The target is CutC, a bacterial protein of the PF03932 family. The site considered here is made mostly of loops, with some helix and strand residues, and the binder is a nanobody (VHH) of 123 residues.

Target sequence: MDWIDPLTTETRLPLIEICVEGIDGLLAAQAAGADRVELCASLVEGGITPSLGTVRAALDQATVPFHVMVRPRGGDFLYSETEYRSMLADVAALRDLGVPGVVFGCLNADGTIDEKRMGELTEAAGPLNVTCHRAFDMTRDPAEALEALIRCKVGRVLTSGQRDSAIEGLPLLADLVRQAGDRIIILGCGGLDLANIAEVRRKTGLAEMHFAALKDVPSTMRYRNPKVGMGGSDLDREYRNTLTDTPLVAATIAAAKA

Starting binder sequence: EVQLLESGGGEVQPGGSLRLSCAASGFALIYANVSWYRQAPGKQREWVSVIKRGDYTMYAESVKGRFTISRDNAKNTLYLQMSSLRAEDTAVYYCAKLPEKPPKSGEPAYWYWGQGTLVTVKP

Predicted structure:
Amino acid sequence: MDWIDPLTTETRLPLIEICVEGIDGLLAAQAAGADRVELCASLVEGGITPSLGTVRAALDQATVPFHVMVRPRGGDFLYSETEYRSMLADVAALRDLGVPGVVFGCLNADGTIDEKRMGELTEAAGPLNVTCHRAFDMTRDPAEALEALIRCKVGRVLTSGQRDSAIEGLPLLADLVRQAGDRIIILGCGGLDLANIAEVRRKTGLAEMHFAALKDVPSTMRYRNPKVGMGGSDLDREYRNTLTDTPLVAATIAAAKA
Amino acid sequence: EVQLLESGGGEVQPGGSLRLSCAASGFALIYANVSWYRQAPGKQREWVSVIKRGDYTMYAESVKGRFTISRDNAKNTLYLQMSSLRAEDTAVYYCAKLPEKPPKSGEPAYWYWGQGTLVTVKP
Repeated sequence: MDWIDPLTTETRLPLIEICVEGIDGLLAAQAAGADRVELCASLVEGGITPSLGTVRAALDQATVPFHVMVRPRGGDFLYSETEYRSMLADVAALRDLGVPGVVFGCLNADGTIDEKRMGELTEAAGPLNVTCHRAFDMTRDPAEALEALIRCKVGRVLTSGQRDSAIEGLPLLADLVRQAGDRIIILGCGGLDLANIAEVRRKTGLAEMHFAALKDVPSTMRYRNPKVGMGGSDLDREYRNTLTDTPLVAATIAAAKA
Repeated sequence: EVQLLESGGGEVQPGGSLRLSCAASGFALIYANVSWYRQAPGKQREWVSVIKRGDYTMYAESVKGRFTISRDNAKNTLYLQMSSLRAEDTAVYYCAKLPEKPPKSGEPAYWYWGQGTLVTVKP
């Protein structure tokens, strides 16, 4: 076997996507050097569909590509017919607005990809980039699920290797990269941070990596009503804002690309 | 620098055929999602067809069965074969690409567009 010149072992730099809440998160992530942004509302739910106004602000102000979450609620990915039809409407509207991409995921009750719905949503997205989000991590058989997404013509899958963290999911992430080849992009995620992102890149060969780096900032409200919670079990949340941490995003991107 | 240059437009009779070309430079066509759009006078630009990574093709309902999108990766050229043309197909046709990375200063953030090629289907 012939020896390969060491100069041919250079690794391509990964594309880094930052998950953000709202327009200020997008602006912070792009200032930090993000290659792409996943634009959501309500990251406390793991990300749901942002408002039309947020999307329009992103169209006006983004200097990087952004993909819009299409997820009508928190919880599972087994949608009622009416929830699903609202997702179809959102995808069509976002396509017509000309956003760069959309993100969604639908499962059957048995833990398989709902290929009928995923195919219909992907068709509705037309020319847009399409990502299946971490509904993939909730599937019963990841190899089966990846082939299902390829059949649906989905271009990208966001996965932590079916574990809470990319570190725990390393073996599967590497396997999925090999299984995918050039047919679908594996976008790796799951607790990626300054300490672990370089190791995950090296051990998986991920071409795209995804994280959020957030900080809690107290509200600047001077008057506060301690007697009212607005719908969460954590009353402290009423006066705590969770924001994108621009310096930490920048440092983590640098670590991923070193 | 990303550039898209359309050609192949012209006048045609109803029921006729045309093949549009889009010469791409600054990126490898095989790795990109690349689309045809069209804009009739006084109307908004509408999506026509896309060829995606992995050679997946999709078509707007109004052109399914009549138009075929394809690419020649060696020539880095996108094609749209149009057949059974109708008066309502009269439009300026554009090829378009979404960026995968942040654009350079002065480049579009989401969509690269060609300058267009006119297709006229005579009554």

All structures and binding outcomes here are predicted, and none is measured. Numbering runs sequentially along each chain and follows no antibody scheme. Target residues are always labelled as such; all others belong to the binder. Each trial is made on the running best, initially the starting design, and compared with it.

Trial 1 is Tyr56Glu/Leu98Lys. Tyr56, in CDR2, hydrogen-bonds to the backbone of target Ile150 and rests against target Lys153, while Leu98, in CDR3, lies on target Pro100 and Leu128. Predicted binding is greatly reduced, and the binder finds no reliable placement. Putting charges where uncharged side chains were packed is a likely cost, though either swap could be responsible.

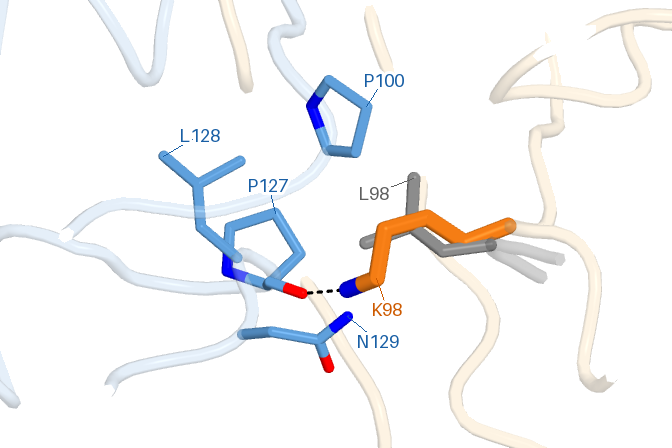
Leu98Lys near target Pro100, Leu128 and Asn129, with the old side chain gray, the new one orange and target residues blue. Each close-up shows one of several predicted models, with close polar atoms joined by dashes; the text follows the consensus of the predictions, so the two can differ.

Trial 2, Ser35Asn/Arg53Asn, changes two lightly engaged residues: Ser35 in CDR1 grazes target Pro127, and Arg53 in CDR2 just reaches target Asp182 and Ile185. The variant comes out far behind in the prediction, with no settled binding geometry. Losing a positive charge near the aspartate may matter, as may the added bulk at position 35.

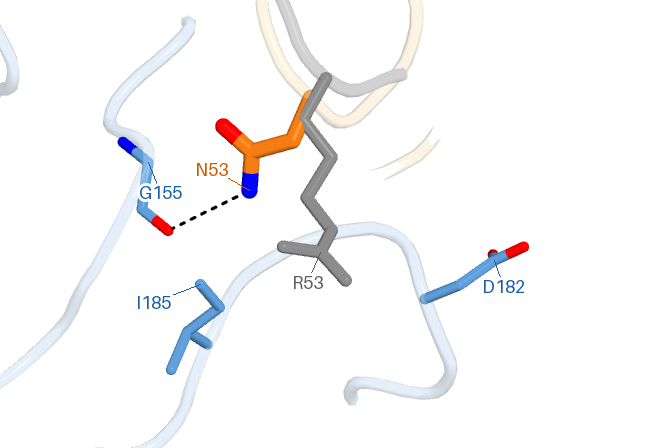
Arg53Asn beside target Asp182 and Ile185.

In trial 3, Val50Trp/Ala109Leu enlarges CDR2 Val50, which sits against target Pro127, and CDR3 Ala109, which sits against target Thr63. The result is a much poorer predicted binder that cannot be placed with confidence. One or both positions probably lack room for the larger side chain.

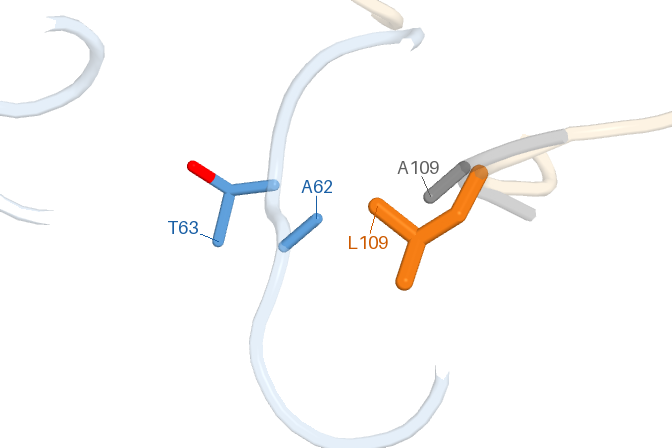
Ala109Leu next to target Ala62 and Thr63.

Trial 4 is Tyr56Trp, at the tyrosine that bonds to the backbone of target Ile150 and leans on target Lys153. Predicted binding is essentially unchanged, and the swap is not kept. Tryptophan retains the lysine contact without the hydrogen bond, suggesting that an aromatic face matters more here than the hydroxyl.

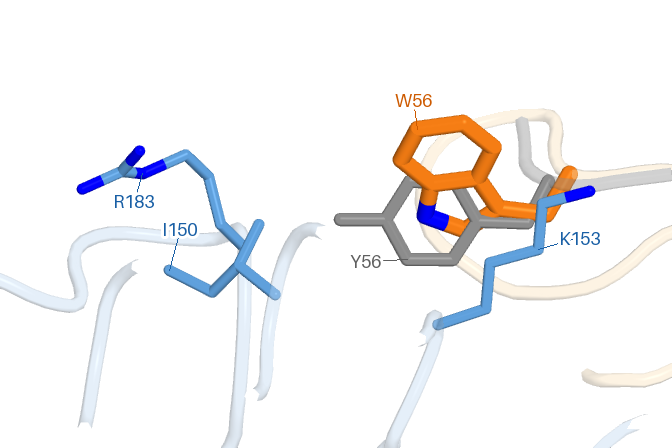
Tyr56Trp with target Ile150, Lys153 and Arg183.

Trial 5, Tyr56Phe/Leu98Tyr, alters the same tyrosine along with the leucine that covers target Pro100 and Leu128. The prediction puts it about level with the running best, which stays. Phe56 still meets target Lys153, Tyr98 contacts target Pro100 and Asn129, and Lys101 gains a salt bridge to target Glu10. These positions appear to accept aromatic replacements far more readily than the charged pair of trial 1.

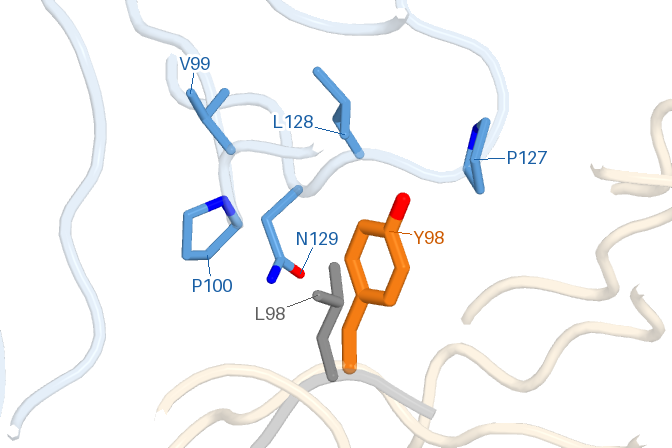
Leu98Tyr among target Pro100, Leu128 and Asn129.

Trial 6 makes Lys52Phe/Arg53Tyr in CDR2. Lys52 lies along target Pro127 and hydrogen-bonds to the backbone of target Gly126 and Leu128; Arg53 brushes target Asp182 and Ile185. The pair is expected to hurt badly, and no convincing complex emerges. Phenylalanine cannot donate the lysine's hydrogen bonds and both positive charges disappear, so several causes are plausible.

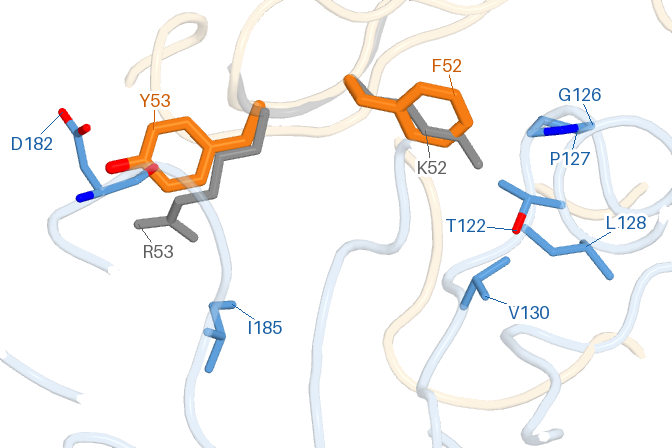
Lys52Phe/Arg53Tyr laid onto the earlier design's pose, near target Gly126, Pro127, Leu128, Asp182 and Ile185.

Ser35Phe/Ala109Ile, trial 7, replaces the serine at the edge of target Pro127 and the alanine against target Thr63. Predicted binding falls sharply, leaving the binder's position uncertain. As in trial 3, large side chains may crowd a close approach, although neither swap is tested alone.

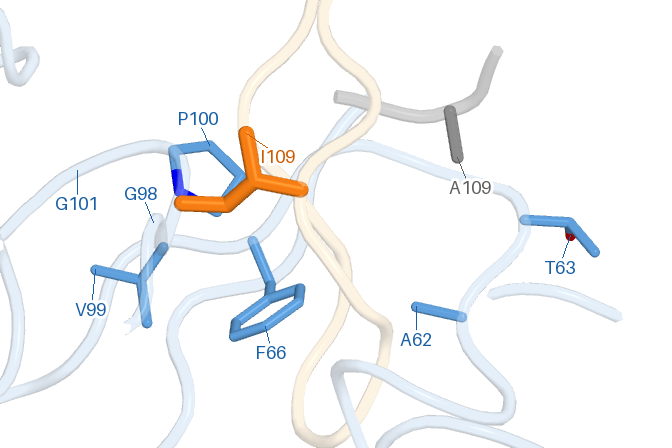
Ala109Ile laid onto the earlier design's pose, with target Ala62, Thr63, Phe66 and Pro100.

Trial 8 is the single swap Arg53Ile, at the arginine in marginal contact with target Asp182 and Ile185. It comes out far behind in the prediction. Yet Ile53 packs against target Ile185, Tyr56 adds packing with target Ile150, and Tyr110 reaches target Pro65, so the contacts do not explain the loss. Longer-range attraction between the arginine and target Asp182 is one possibility, consistent with the asparagine and tyrosine variants.

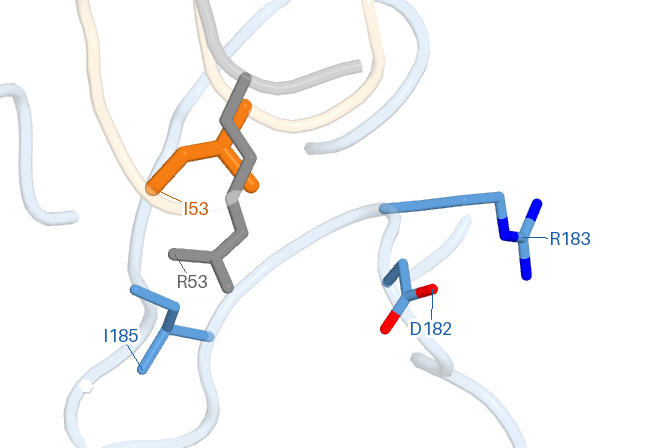
Arg53Ile beside target Asp182, Arg183 and Ile185.

Trial 9, Val50Asp/Arg53Met, changes that arginine again, together with the valine on target Pro127. This is a far poorer predicted binder, without a dependable pose. Methionine also removes the charge at position 53, and burying aspartate against a proline ring would probably add a desolvation penalty.

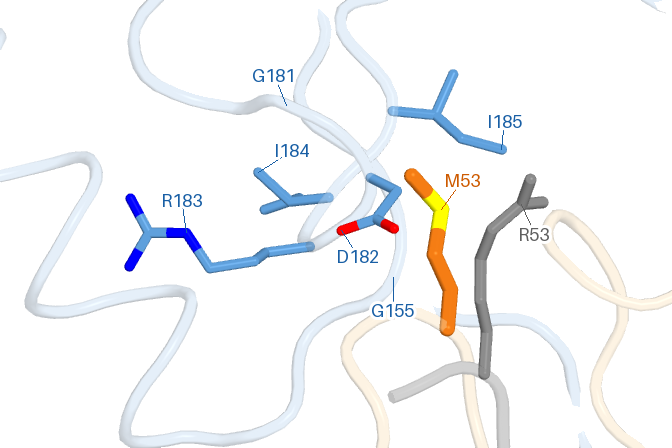
Arg53Met with target Asp182, Arg183 and Ile185.

Trial 10 is Lys52Leu/Thr57Asp. Lys52 bonds to the backbone on either side of target Pro127, and Thr57, also in CDR2, only skims target Lys153. Predicted binding is much reduced, and no well-defined complex forms. Loss of the lysine's hydrogen bonds may contribute, but its effect cannot be separated from that of the new aspartate.

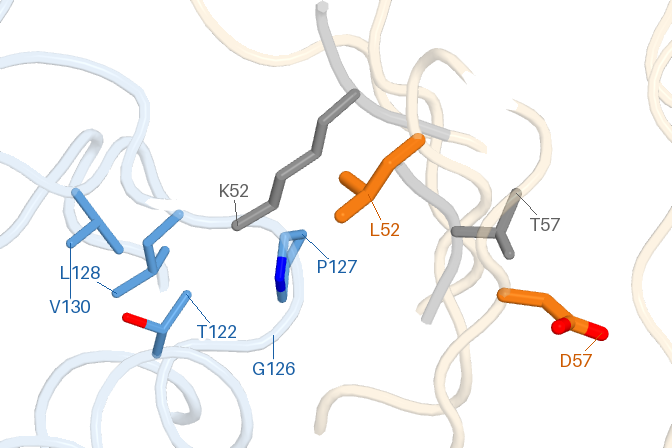
Lys52Leu/Thr57Asp with target Gly126, Pro127 and Leu128.

Trial 11, Met58Phe, concerns a CDR2 residue that touches target Thr122, Gly126 and Lys153. The variant comes out far ahead in the prediction and becomes the running best. Phe58 lies against target Glu123 and Lys153. A flat, rigid ring plausibly fits the aliphatic stems of these charged residues better than methionine does, and gives up less flexibility on binding.

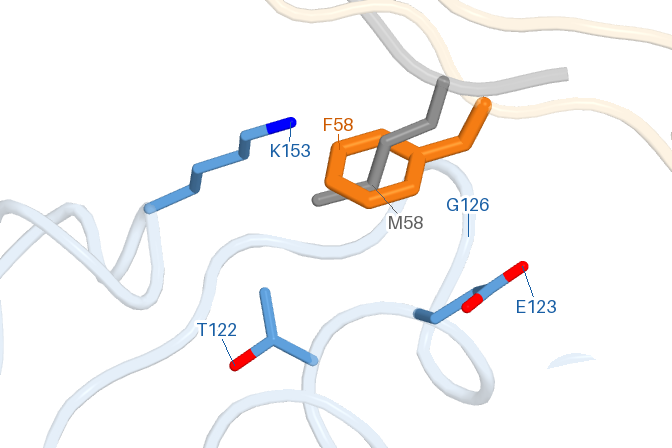
Met58Phe among target Thr122, Glu123, Gly126 and Lys153.

In trial 12, Val50Ile adds one carbon to the side chain facing target Pro127. The swap is expected to hurt and is dropped. Ile50 keeps the proline contact, Tyr56 bonds to the backbone of target Arg183, and Pro102 meets target Val64, but Leu98 loses target Leu128 and Tyr110 loses target Leu59. Even a little extra bulk may nudge the binder out of register, in keeping with the tryptophan variant.

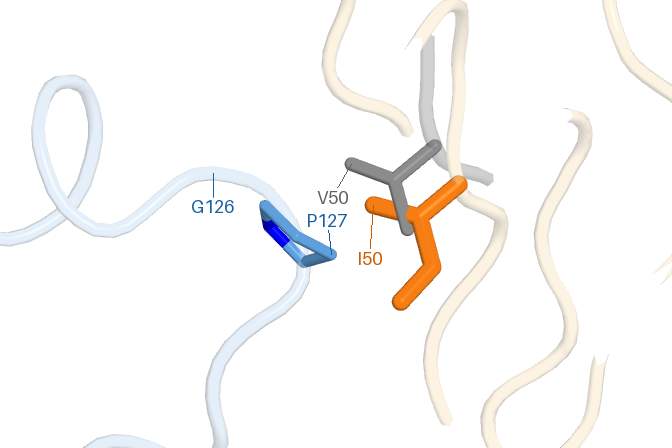
Val50Ile next to target Gly126 and Pro127.

Trial 13 is Pro103Asn, at a CDR3 proline that makes only glancing contact with target Thr63 and Pro65. Predicted binding is improved, and the swap is carried forward with Phe58. Main-chain hydrogen bonds now join Asn103 to target Thr63 and Ala109 to target Ala62. Pro99 gains contact with target Pro100 and Pro102 with target Val64, while Tyr110 lets go of target Leu59 and Pro100. Replacing proline frees a backbone NH and relaxes the loop, which probably helps the two backbones pair.

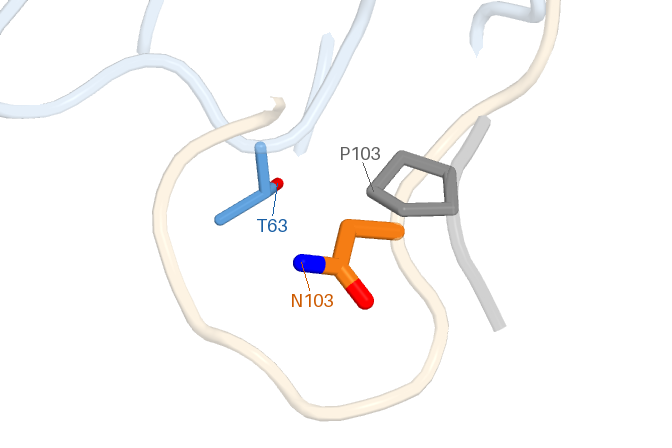
Pro103Asn beside target Thr63, with the old binder laid onto the new pose.

Trial 14 is Ile30Arg/Leu98Pro. Ile30, in CDR1, has no consistent partner, and Leu98 lies on target Pro100 and Leu128. The variant is a better predicted binder, so both swaps join the running best. Arg30 forms a salt bridge with target Asp182, and Pro98 keeps the contact with target Pro100. Arg53 also settles onto target Ile185, and Tyr56 bonds to the backbone of target Arg183. The new charge pair, a stiffer CDR3 or both could account for the gain.

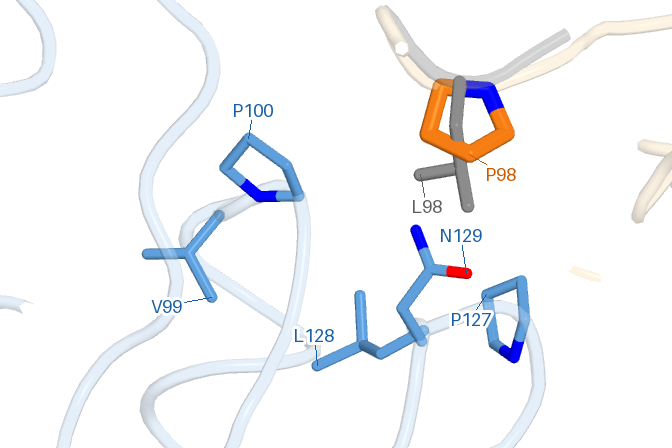
Leu98Pro near target Pro100, Leu128 and Asn129.

Trial 15 makes Lys52Phe alone, replacing the lysine that bonds to the backbone of target Gly126 and Leu128. It falls behind in the prediction, and the lysine stays. Phe52 rests on target Pro127 and Leu128, and the Thr57 backbone gains a hydrogen bond to target Lys153. These contacts apparently do not repay the loss of an amino group well suited to exposed backbone carbonyls.

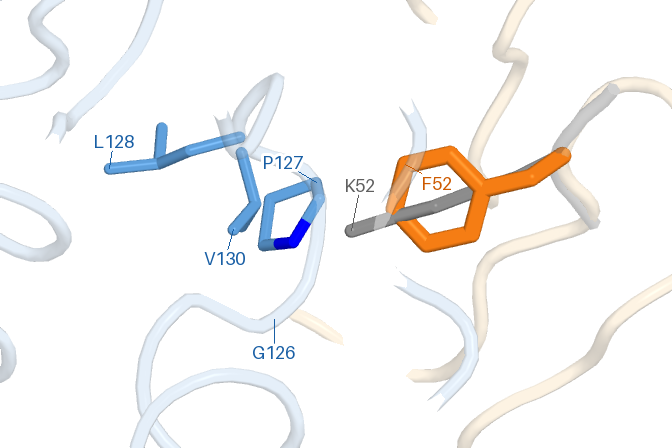
Lys52Phe with target Gly126, Pro127, Leu128 and Val130.

Trial 16, Tyr31Phe, removes the hydroxyl from a CDR1 residue that rests against target Asp5. Predicted binding is about the same, and the running best stands. Phe31 has no persistent contact with the target, which suggests that the tyrosine's contact contributes little.

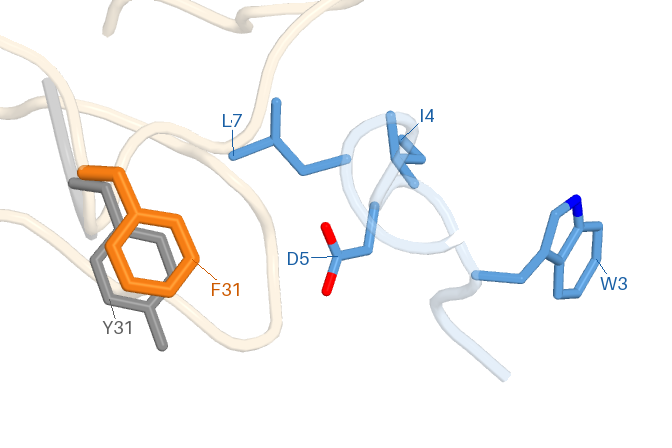
Tyr31Phe near target Trp3, Ile4 and Asp5.

Trial 17, Tyr31Arg/Pro99Ala, replaces the same tyrosine and the CDR3 proline that touches target Pro100. The pair is expected neither to help nor to hurt appreciably, and is not kept. The binder shifts: Arg31 forms a salt bridge with target Asp182, Ala99 just reaches target Pro65, and Tyr37 meets target Pro127. Arg53 bonds to the backbone of target Asp182, and Tyr56 trades the backbone of target Arg183 for that of target Ile150. Asn103 and Ala109 lose their main-chain bonds, so gains and losses may roughly cancel.

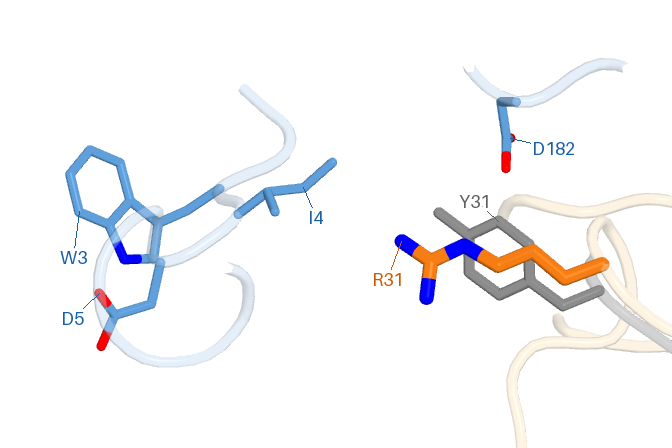
Tyr31Arg with target Trp3, Asp5 and Asp182.

The best design overall is that of trial 14, which carries Ile30Arg/Met58Phe/Leu98Pro/Pro103Asn. It is a far better predicted binder than the starting design, and its interface is modelled with confidence.

Final binder sequence: EVQLLESGGGEVQPGGSLRLSCAASGFALRYANVSWYRQAPGKQREWVSVIKRGDYTFYAESVKGRFTISRDNAKNTLYLQMSSLRAEDTAVYYCAKPPEKPNKSGEPAYWYWGQGTLVTVKP

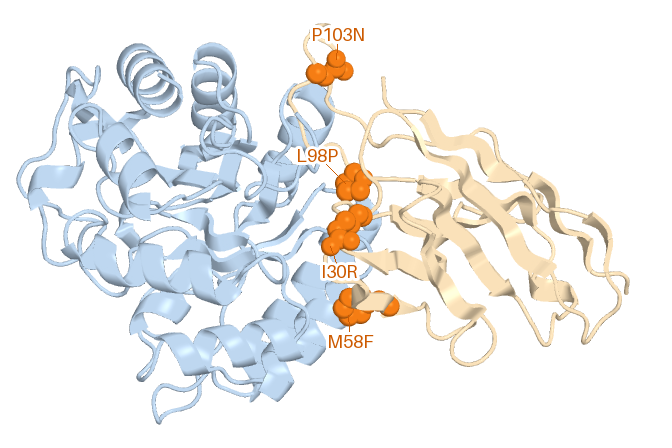
The whole final complex, with the target pale blue, the binder pale orange and the side chains that differ from the start as orange spheres.

The predictions favor a binder that fits closely around the loop bearing target Pro127. Trp47, Val50 and Trp111 supply nonpolar surface there, Lys52 bonds to the flanking backbone, and Asn33 and Glu100 hydrogen-bond to target Asn129. Of these, only positions 50 and 52 are varied, and they do best with compact valine and hydrogen-bonding lysine. Beside target Lys153, aromatic rings are favored: phenylalanine at 58 gives the largest predicted gain, and position 56 tolerates tyrosine, tryptophan or phenylalanine.

Near target Asp182, the predictions favor arginine at 53, and arginine at 30 when accompanied by proline at 98. In CDR3 they favor an uncharged residue at 98 against target Pro100, and a backbone able to pair with target Ala62 and Thr63, as with asparagine at 103 and alanine at 109. The clearest things to avoid are enlarging Val50 and exchanging Lys52 or Arg53 for a hydrophobic residue. Bulk at 35 or 109, acidic residues at 50, 56 or 57, and lysine at 98 also look unfavorable, though that evidence comes only from paired swaps.